# A nanobody against an Aeromonas peptidase S74 domain-containing protein

The starting nanobody covered a mostly loop-like surface on a peptidase S74 domain-containing protein from Aeromonas, where small nonpolar side chains lie beside aspartates and arginines.

Target sequence: MKTLPKDIKMANFFALPLARSMDGAIGDVVDRNGVSVFYVQDSKNFLGKTGAEKVELRNQYAEAAAIAVNAYDDMSARIEQLTAEIAELKAKLAEKQ

Starting binder: QVQLQESGGGLVQPGGSLRLSCAASGDLSGLIKMGWYRQAPGHQRELVAVKFSVGLTYYTESVKGRFTISRDNARKMVYLQMNSLKPEDTAVYYCNALISRRRGGRYDRYHYWGQGTQVTVSS

Here is the predicted structure of the unmutated complex.
């Protein structure tokens, strides 16, 4: 099992939150200042899909990516908190032996 | 063309409240976000709060829990409710809109700014 990187914070890389632009620019994601930070481009995973289906998928992927980036720091902090609580409880249990 | 006009600024004691209003006029199609920036003497303009068209909001850390941004789409208004005001909140507050326009096969994005409204928090 791999541990999470302890030093990575999305707030250090992005001006959070990220949001889908909603302006017809396909797959585009903007930060809190409205600056484009990345976009989802066409992919081999879309082979055989219509143009309309590709547009929808690219926008869905952009939304999913924005959600994941926005949640990362809070989830990482919660995991760290719970890990510390588990360690504390284990130590207390060992003392009661 | 988009025009923004702020109102609601003034002088208030620490701990007080103010509600800023921003009236937008013109074509708001393509709106990506609207929000509030502020600039204090000797400081750069800073983002205070933003509301994206997707519904997400953001507040700079120093105002979280005290300020609330809201929008009335029908009246083309955006508001900033400012509670528990501190002397550090003293600044000119600017309304901002980021609007996308289609130009052929591409989208150009433009910031529109109001003229600002002064908020002064002093005893």
């Amino acid at each position: 099992m791999k541990t999470l990187p302890k030093d990575i914070k999305m707030a250090n890389f992005f001006a959070l939150p990220l949001a889908r632009s909603m302006d017809g620019a396909i797959g585009d994601v903007v930060d809190r200042n409205g600056v484009s930070v990345f976009y989802v481009q066409d992919s081999k995973n879309f082979l055989g899909k219509t143009g309309a289906e590709k547009v929808e998928l690219r926008n869905q992927y952009a939304e999913a990516a924005a959600i994941a980036v926005n949640a990362y720091d809070d989830m990482s902090a919660r995991i760290e908190q719970l890990t510390a609580e588990i360690a504390e409880l284990k130590a207390k249990l060992a003392e009661k032996q | 063309q988009v025009q923004l006009q702020e109102s609601g600024g003034g002088l208030v004691q620490p701990g007080g409240s103010l509600r800023l209003s921003c009236a937008a006029s013109g074509d708001l199609s393509g709106l990506i976000k609207m929000g509030w920036y502020r600039q204090a003497p000797g400081h750069q303009r800073e983002l205070v709060a933003v509301k994206f068209s997707v519904g997400l909001t953001y507040y700079t850390e120093s105002v979280k829990g005290r300020f609330t941004i809201s929008r009335d789409n029908a009246r083309k208004m955006v508001y900033l409710q400012m509670n528990s005001l501190k002397p550090e909140d003293t600044a000119v507050y600017y309304c901002n809109a980021l609007i996308s326009r289609r130009r052929g096969g591409r989208y150009d994005r433009y910031h529109y700014w109001g003229q600002g409204t002064q908020v002064t928090v002093s005893s």

Residues are numbered sequentially along each chain, without an antibody numbering scheme. All structures and outcomes here are computed predictions, untested by experiment.

## CDR1, CDR2 and the target loop

The first mutant combined I32→M, F52→L, Y58→D and L98→E. Binder I32 lay against target D23, F52 against A19, D31 and R32, and L98 against G34, while Y58 touched P17 and hydrogen-bonded to R32. Carrying these changes, the binder was predicted to attach far less firmly. No reliable pose emerged, and no single change could be blamed.

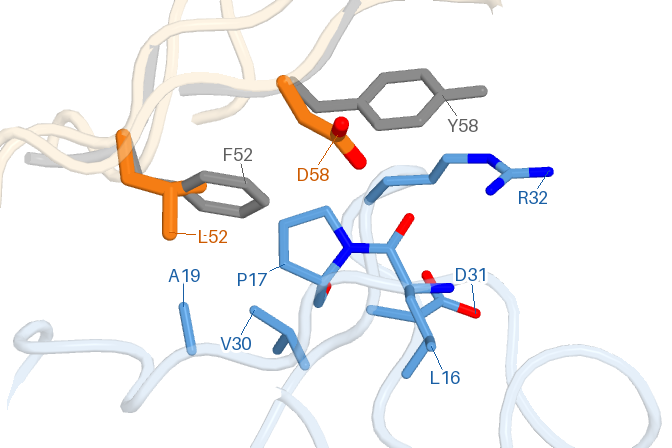
Y58→D and F52→L near target P17, A19 and R32, with old side chains gray, new ones orange and target residues blue. Each close-up shows one of several predicted models, with close polar atoms joined by dashes; the discussion ignores those that don't recur across predictions.

Again from the start came I32→A, K33→R, F52→E and Y58→F, with binder K33 having rested on target N33. The computed binding verdict was strongly unfavorable. The pose was again uncertain; removing nonpolar bulk at binder positions 32 and 52 may have contributed.

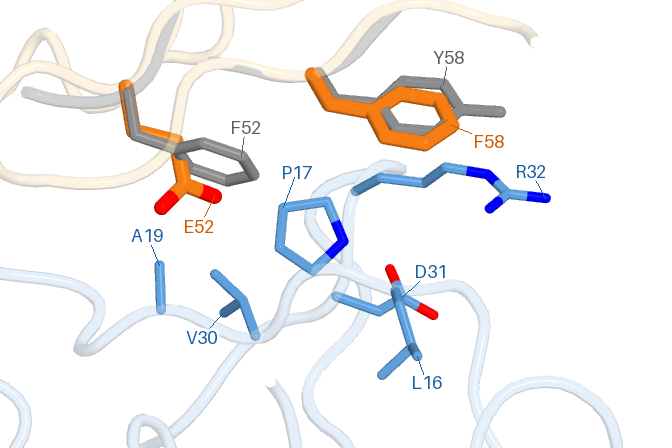
F52→E and Y58→F near target P17, A19 and R32.

Next were K33→W, V54→N, L56→E and L98→F. The old side chains touched target N33, the R20–M22 segment, A19 and G34, respectively. Predicted affinity improved, and this mutant became the running best. The pose shifted: binder W33 met target P17 and R32, F98 covered V30, R32 and G34, and I32 moved from D23 to M22. CDR2 reached a target helix, where N54 hydrogen-bonded to E63 and E56 leaned on I67. Aromatic rings suit proline and arginine surfaces and plausibly helped, although the changes were not separated.

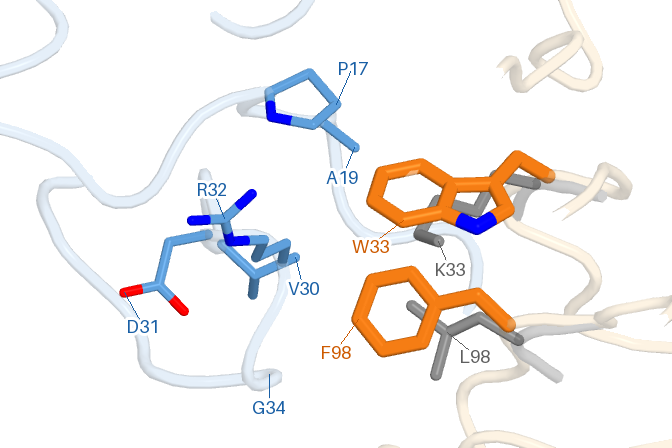
K33→W and L98→F with target P17, V30, R32 and G34.

## CDR3 and the acidic patch

Y107→F and R109→G were tried together. Binder Y107 covered target D23, G24 and A25 and hydrogen-bonded to the D23 backbone. R109 formed salt bridges with D23 and D28, bonded to S21 and touched V30 and G34. The pair was a predicted loss for binding. F107 kept the packing without the hydrogen bond, and G109 made only a backbone bond to target G34. Leaving the aspartates without their positive partner was a likely cost.

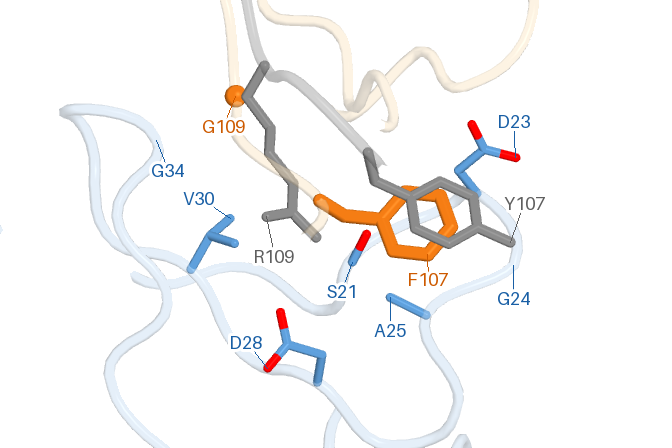
Y107→F and R109→G beside target D23, G24, A25 and D28.

## CDR1 beside the target's methionine and proline

I32→V shortened the binder side chain resting on target M22. With it, the binder was expected to hold far less firmly. No dependable pose remained, suggesting that the fit here was sensitive to a single carbon.

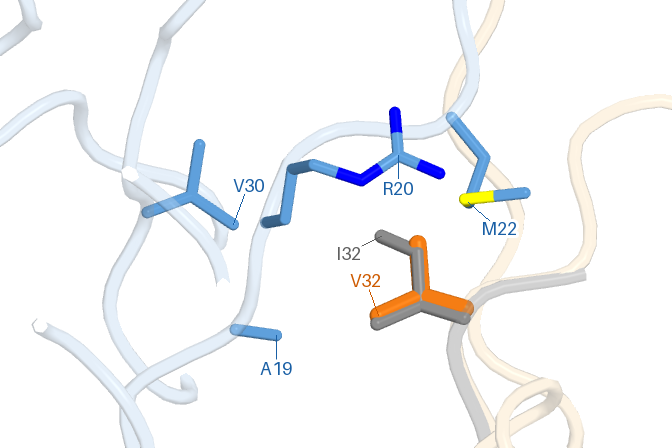
I32→V near target A19, R20 and M22.

Another mutant paired I32→V with H111→Y, replacing a binder histidine that hydrogen-bonded to the backbone of target R32. The modelled verdict on binding was strongly unfavorable. The pose was unresolved, as with valine alone, so little could be learned about the tyrosine.

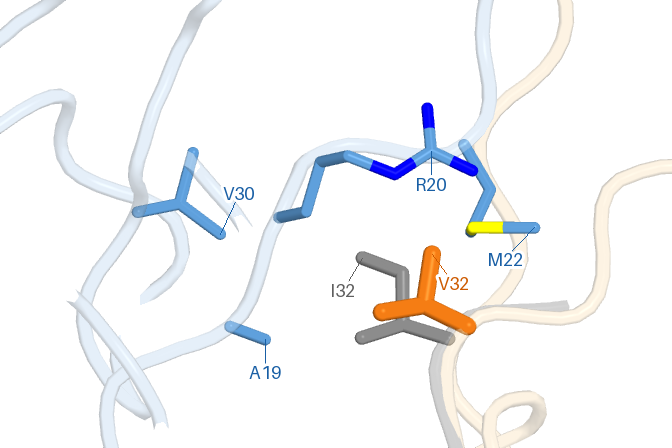
I32→V near target M22 and V30.

L31→K replaced a binder leucine that only grazed target M22. Predicted affinity declined sharply, and no trustworthy pose was found. So marginal a contact did not explain the result; the leucine may have supported the shape of CDR1.

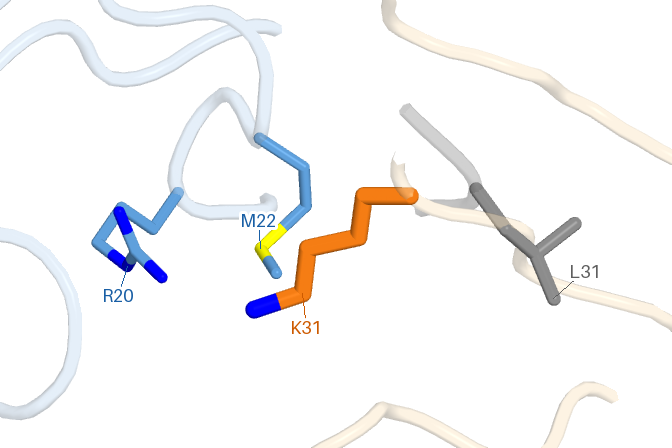
L31→K near target R20 and M22.

W33→M exchanged the binder ring lying against target P17 and R32 for a flexible chain. This was a large computed loss for binding. The model settled on no clear pose, which suggested that this arrangement relied on the broad, flat indole.

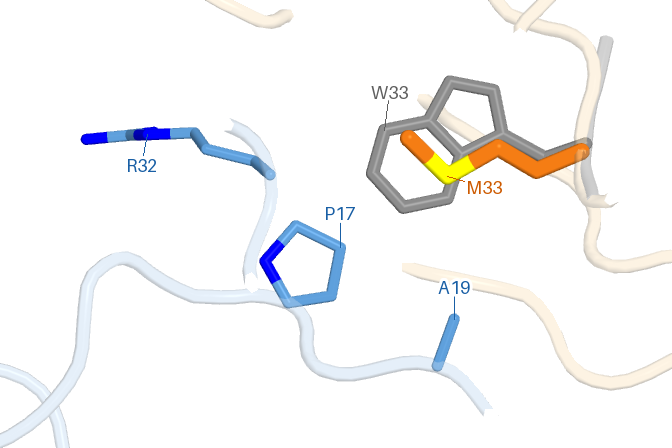
W33→M beside target P17, A19 and R32.

## CDR2, CDR3 and the helix edge

E56→D and Y107→L altered the binder residues touching target I67 and the D23–A25 turn, respectively. The binder was predicted to attach less firmly. D56 sat close to the like charge of target E63, while L107 lost the G24 contact and the hydrogen bond to D23. Either could have been responsible.

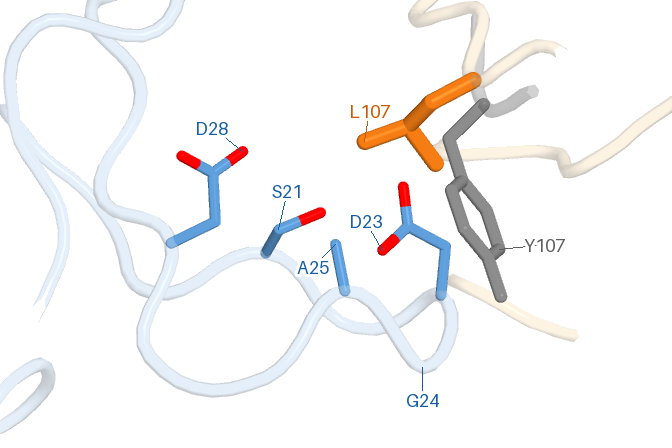
Y107→L at target D23, G24 and A25.

F52→L was then made alone, at a binder position touching target P17 and A19. The computed verdict was favorable, making this the running best. L52 kept the A19 contact, binder L47 moved from target P17 to R32, and R109 gained a hydrogen bond to S36. The smaller side chain may have let its neighbors settle better, a benefit not seen amid the first mutant's other changes.

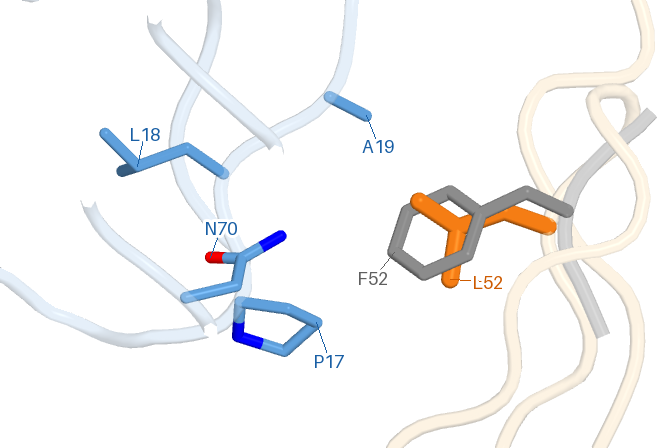
F52→L near target P17, L18 and A19.

V50→G and Y58→F followed. Binder V50 brushed target P17, and Y58 now lay on L16 and P17. Modelled affinity fell steeply. G50 made no lasting contact, F58 kept the tyrosine's packing, and W33 lost a contact with target A19. Glycine may have left a cavity or loosened the binder's strand, but the missing hydroxyl could also have mattered.

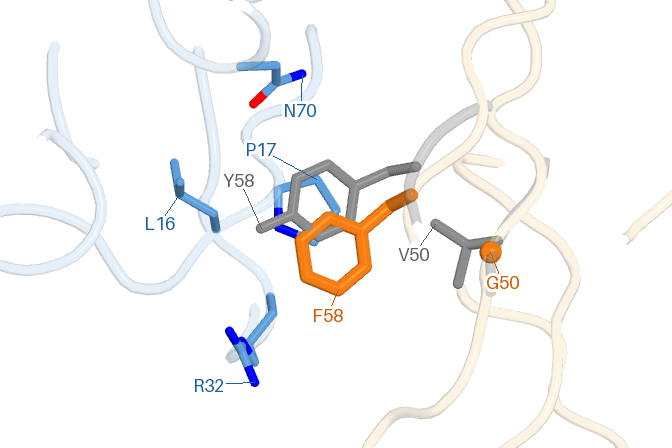
Y58→F and V50→G near target L16, P17 and R32.

The next mutant carried S53→N, E56→Q, Y58→V and S100→Y. The old residues touched target M22 (faintly), I67, the L16–P17 pair and D23, respectively. The set was a predicted loss for binding. Binder Q56 hydrogen-bonded to the helix and Y100 to target S21, A25 and D28, but N53 had no stable partner, V58 no longer reached L16, and W33 and L52 left A19. The new bonds apparently did not make up for the lost packing.

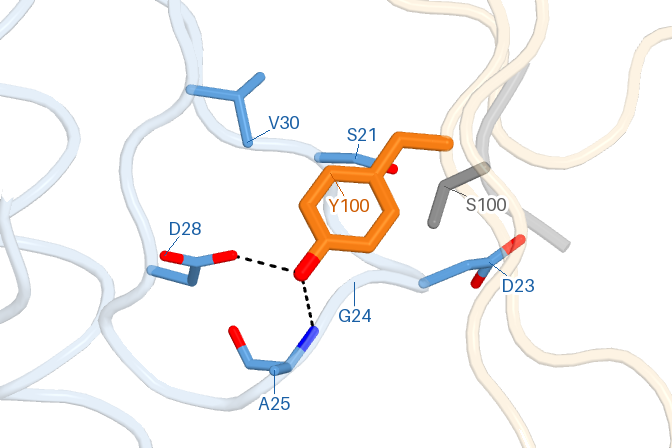
S100→Y among target S21, G24, A25, D28 and V30.

F98→H and Y107→L replaced binder rings covering target R32 and G34, and D23 through A25. Carrying both, the binder was expected to attach less firmly. H98 retained only R32 and L107 only A25, so reduced coverage of the loop was a plausible cause.

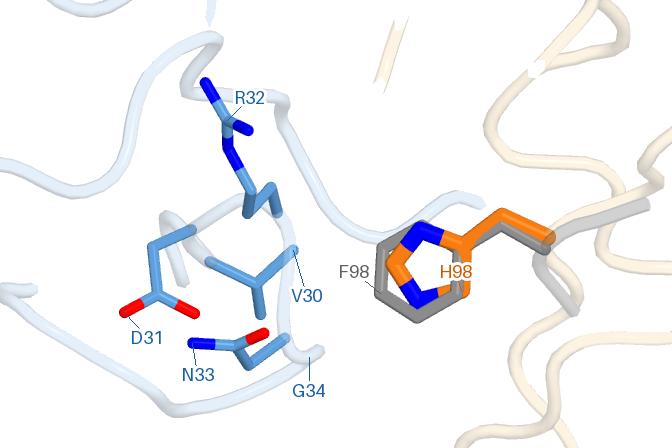
F98→H beside target V30, R32 and G34.

L31→I revisited the binder position at the fringe of target M22. The predicted binding verdict was neutral, and the change was not kept. Isoleucine made the same faint contact. Together with the lysine result, this suggested that nonpolar character mattered more here than exact shape.

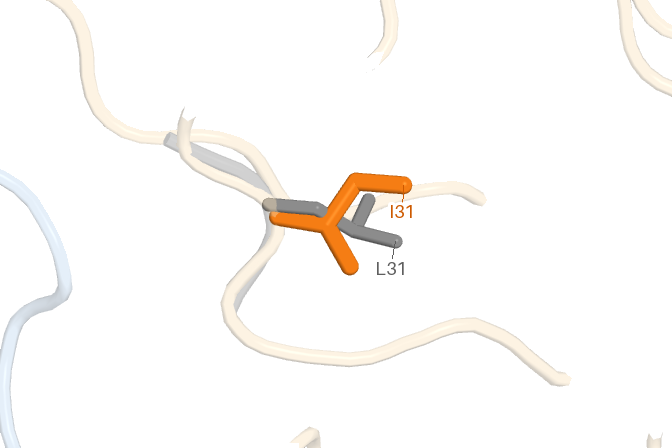
L31→I, with no target residue close enough to be drawn.

E56→Q was combined with Y110→D. Binder E56 rested on target I67, while Y110 had no consistent target contact. Computed affinity improved, and the mutant became the running best. Q56 lay against target I67 and N70, hydrogen-bonding to N70 and the I67 backbone. Binder V50 closed onto target P17 and framework K64 reached D74, while D110 stayed out of contact. An amide can donate a bond to a backbone carbonyl, as glutamate cannot, so Q56 offered a likely explanation, though an indirect effect of D110 remained possible.

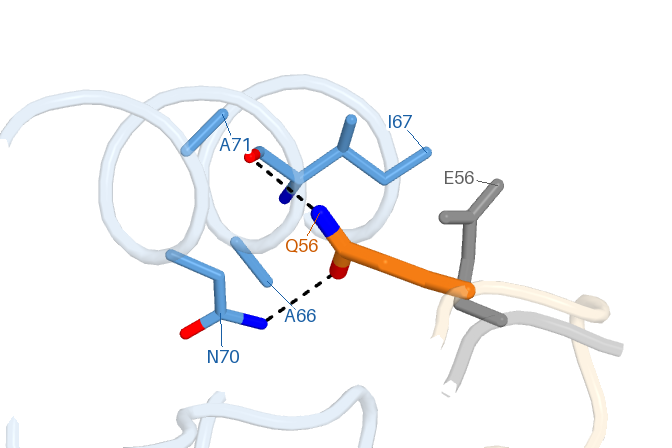
E56→Q beside target A66, I67, N70 and A71.

Q56→D and R109→T replaced the binder's amide at target I67 and N70 and its arginine at D23 and D28. Together they were a modelled loss for binding. D56 scarcely reached I67, and T109 touched and bonded to G34 alone. The shorter side chains gave up both the N70 bond and the salt bridges, and either loss may have counted.

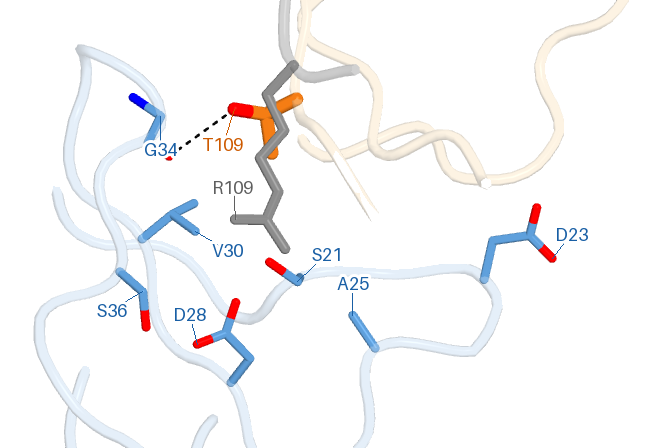
R109→T near target D23, D28, G34 and S36.

V50→L and Y58→F changed the binder residues on target P17, the tyrosine also touching L16. The binder was predicted to attach less firmly. Both positions kept their partners, but L52 lost target A19, K64 lost D74 and F98 lost R32. Altered bulk around the proline may have displaced them, though the local contacts gave no clear answer.

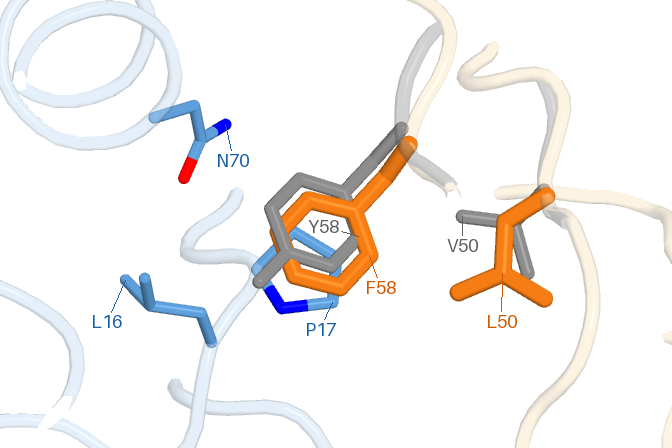
Y58→F and V50→L near target L16, P17 and N70.

## The whole interface

The best design overall carried K33→W, F52→L, V54→N, L56→Q, L98→F and Y110→D. It was predicted to bind far better than the start, with moderate confidence in the modelled interface.

Final binder: QVQLQESGGGLVQPGGSLRLSCAASGDLSGLIWMGWYRQAPGHQRELVAVKLSNGQTYYTESVKGRFTISRDNARKMVYLQMNSLKPEDTAVYYCNAFISRRRGGRYDRDHYWGQGTQVTVSS

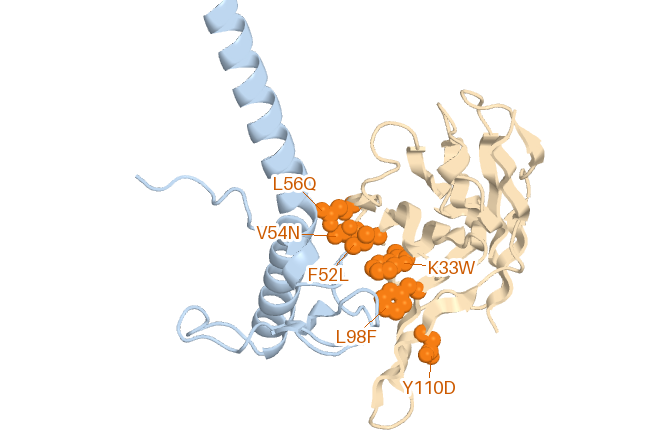
The final complex, with the target pale blue, the binder pale orange and side chains that differ from the start as orange spheres.

The predictions favored close nonpolar coverage of the target loop. Single changes gave the clearest support to binder W33 on target P17 and R32, I32 on M22, L52 on A19, and a nonpolar residue at position 31. Combined changes pointed to V50 and Y58 at target P17, and to the rings of F98 at R32 and G34 and Y107 over D23–A25.

On the polar side, the models favored a long positive side chain, binder R109, between target D23 and D28. Neutral amides suited the helix, with N54 at target E63 and Q56 at I67 and N70. The predictions argued against trimming I32, removing the W33 ring or charging position 31. Less directly, they disfavored glycine at 50, aspartate at 56, leucine at 107 and a short side chain at 109.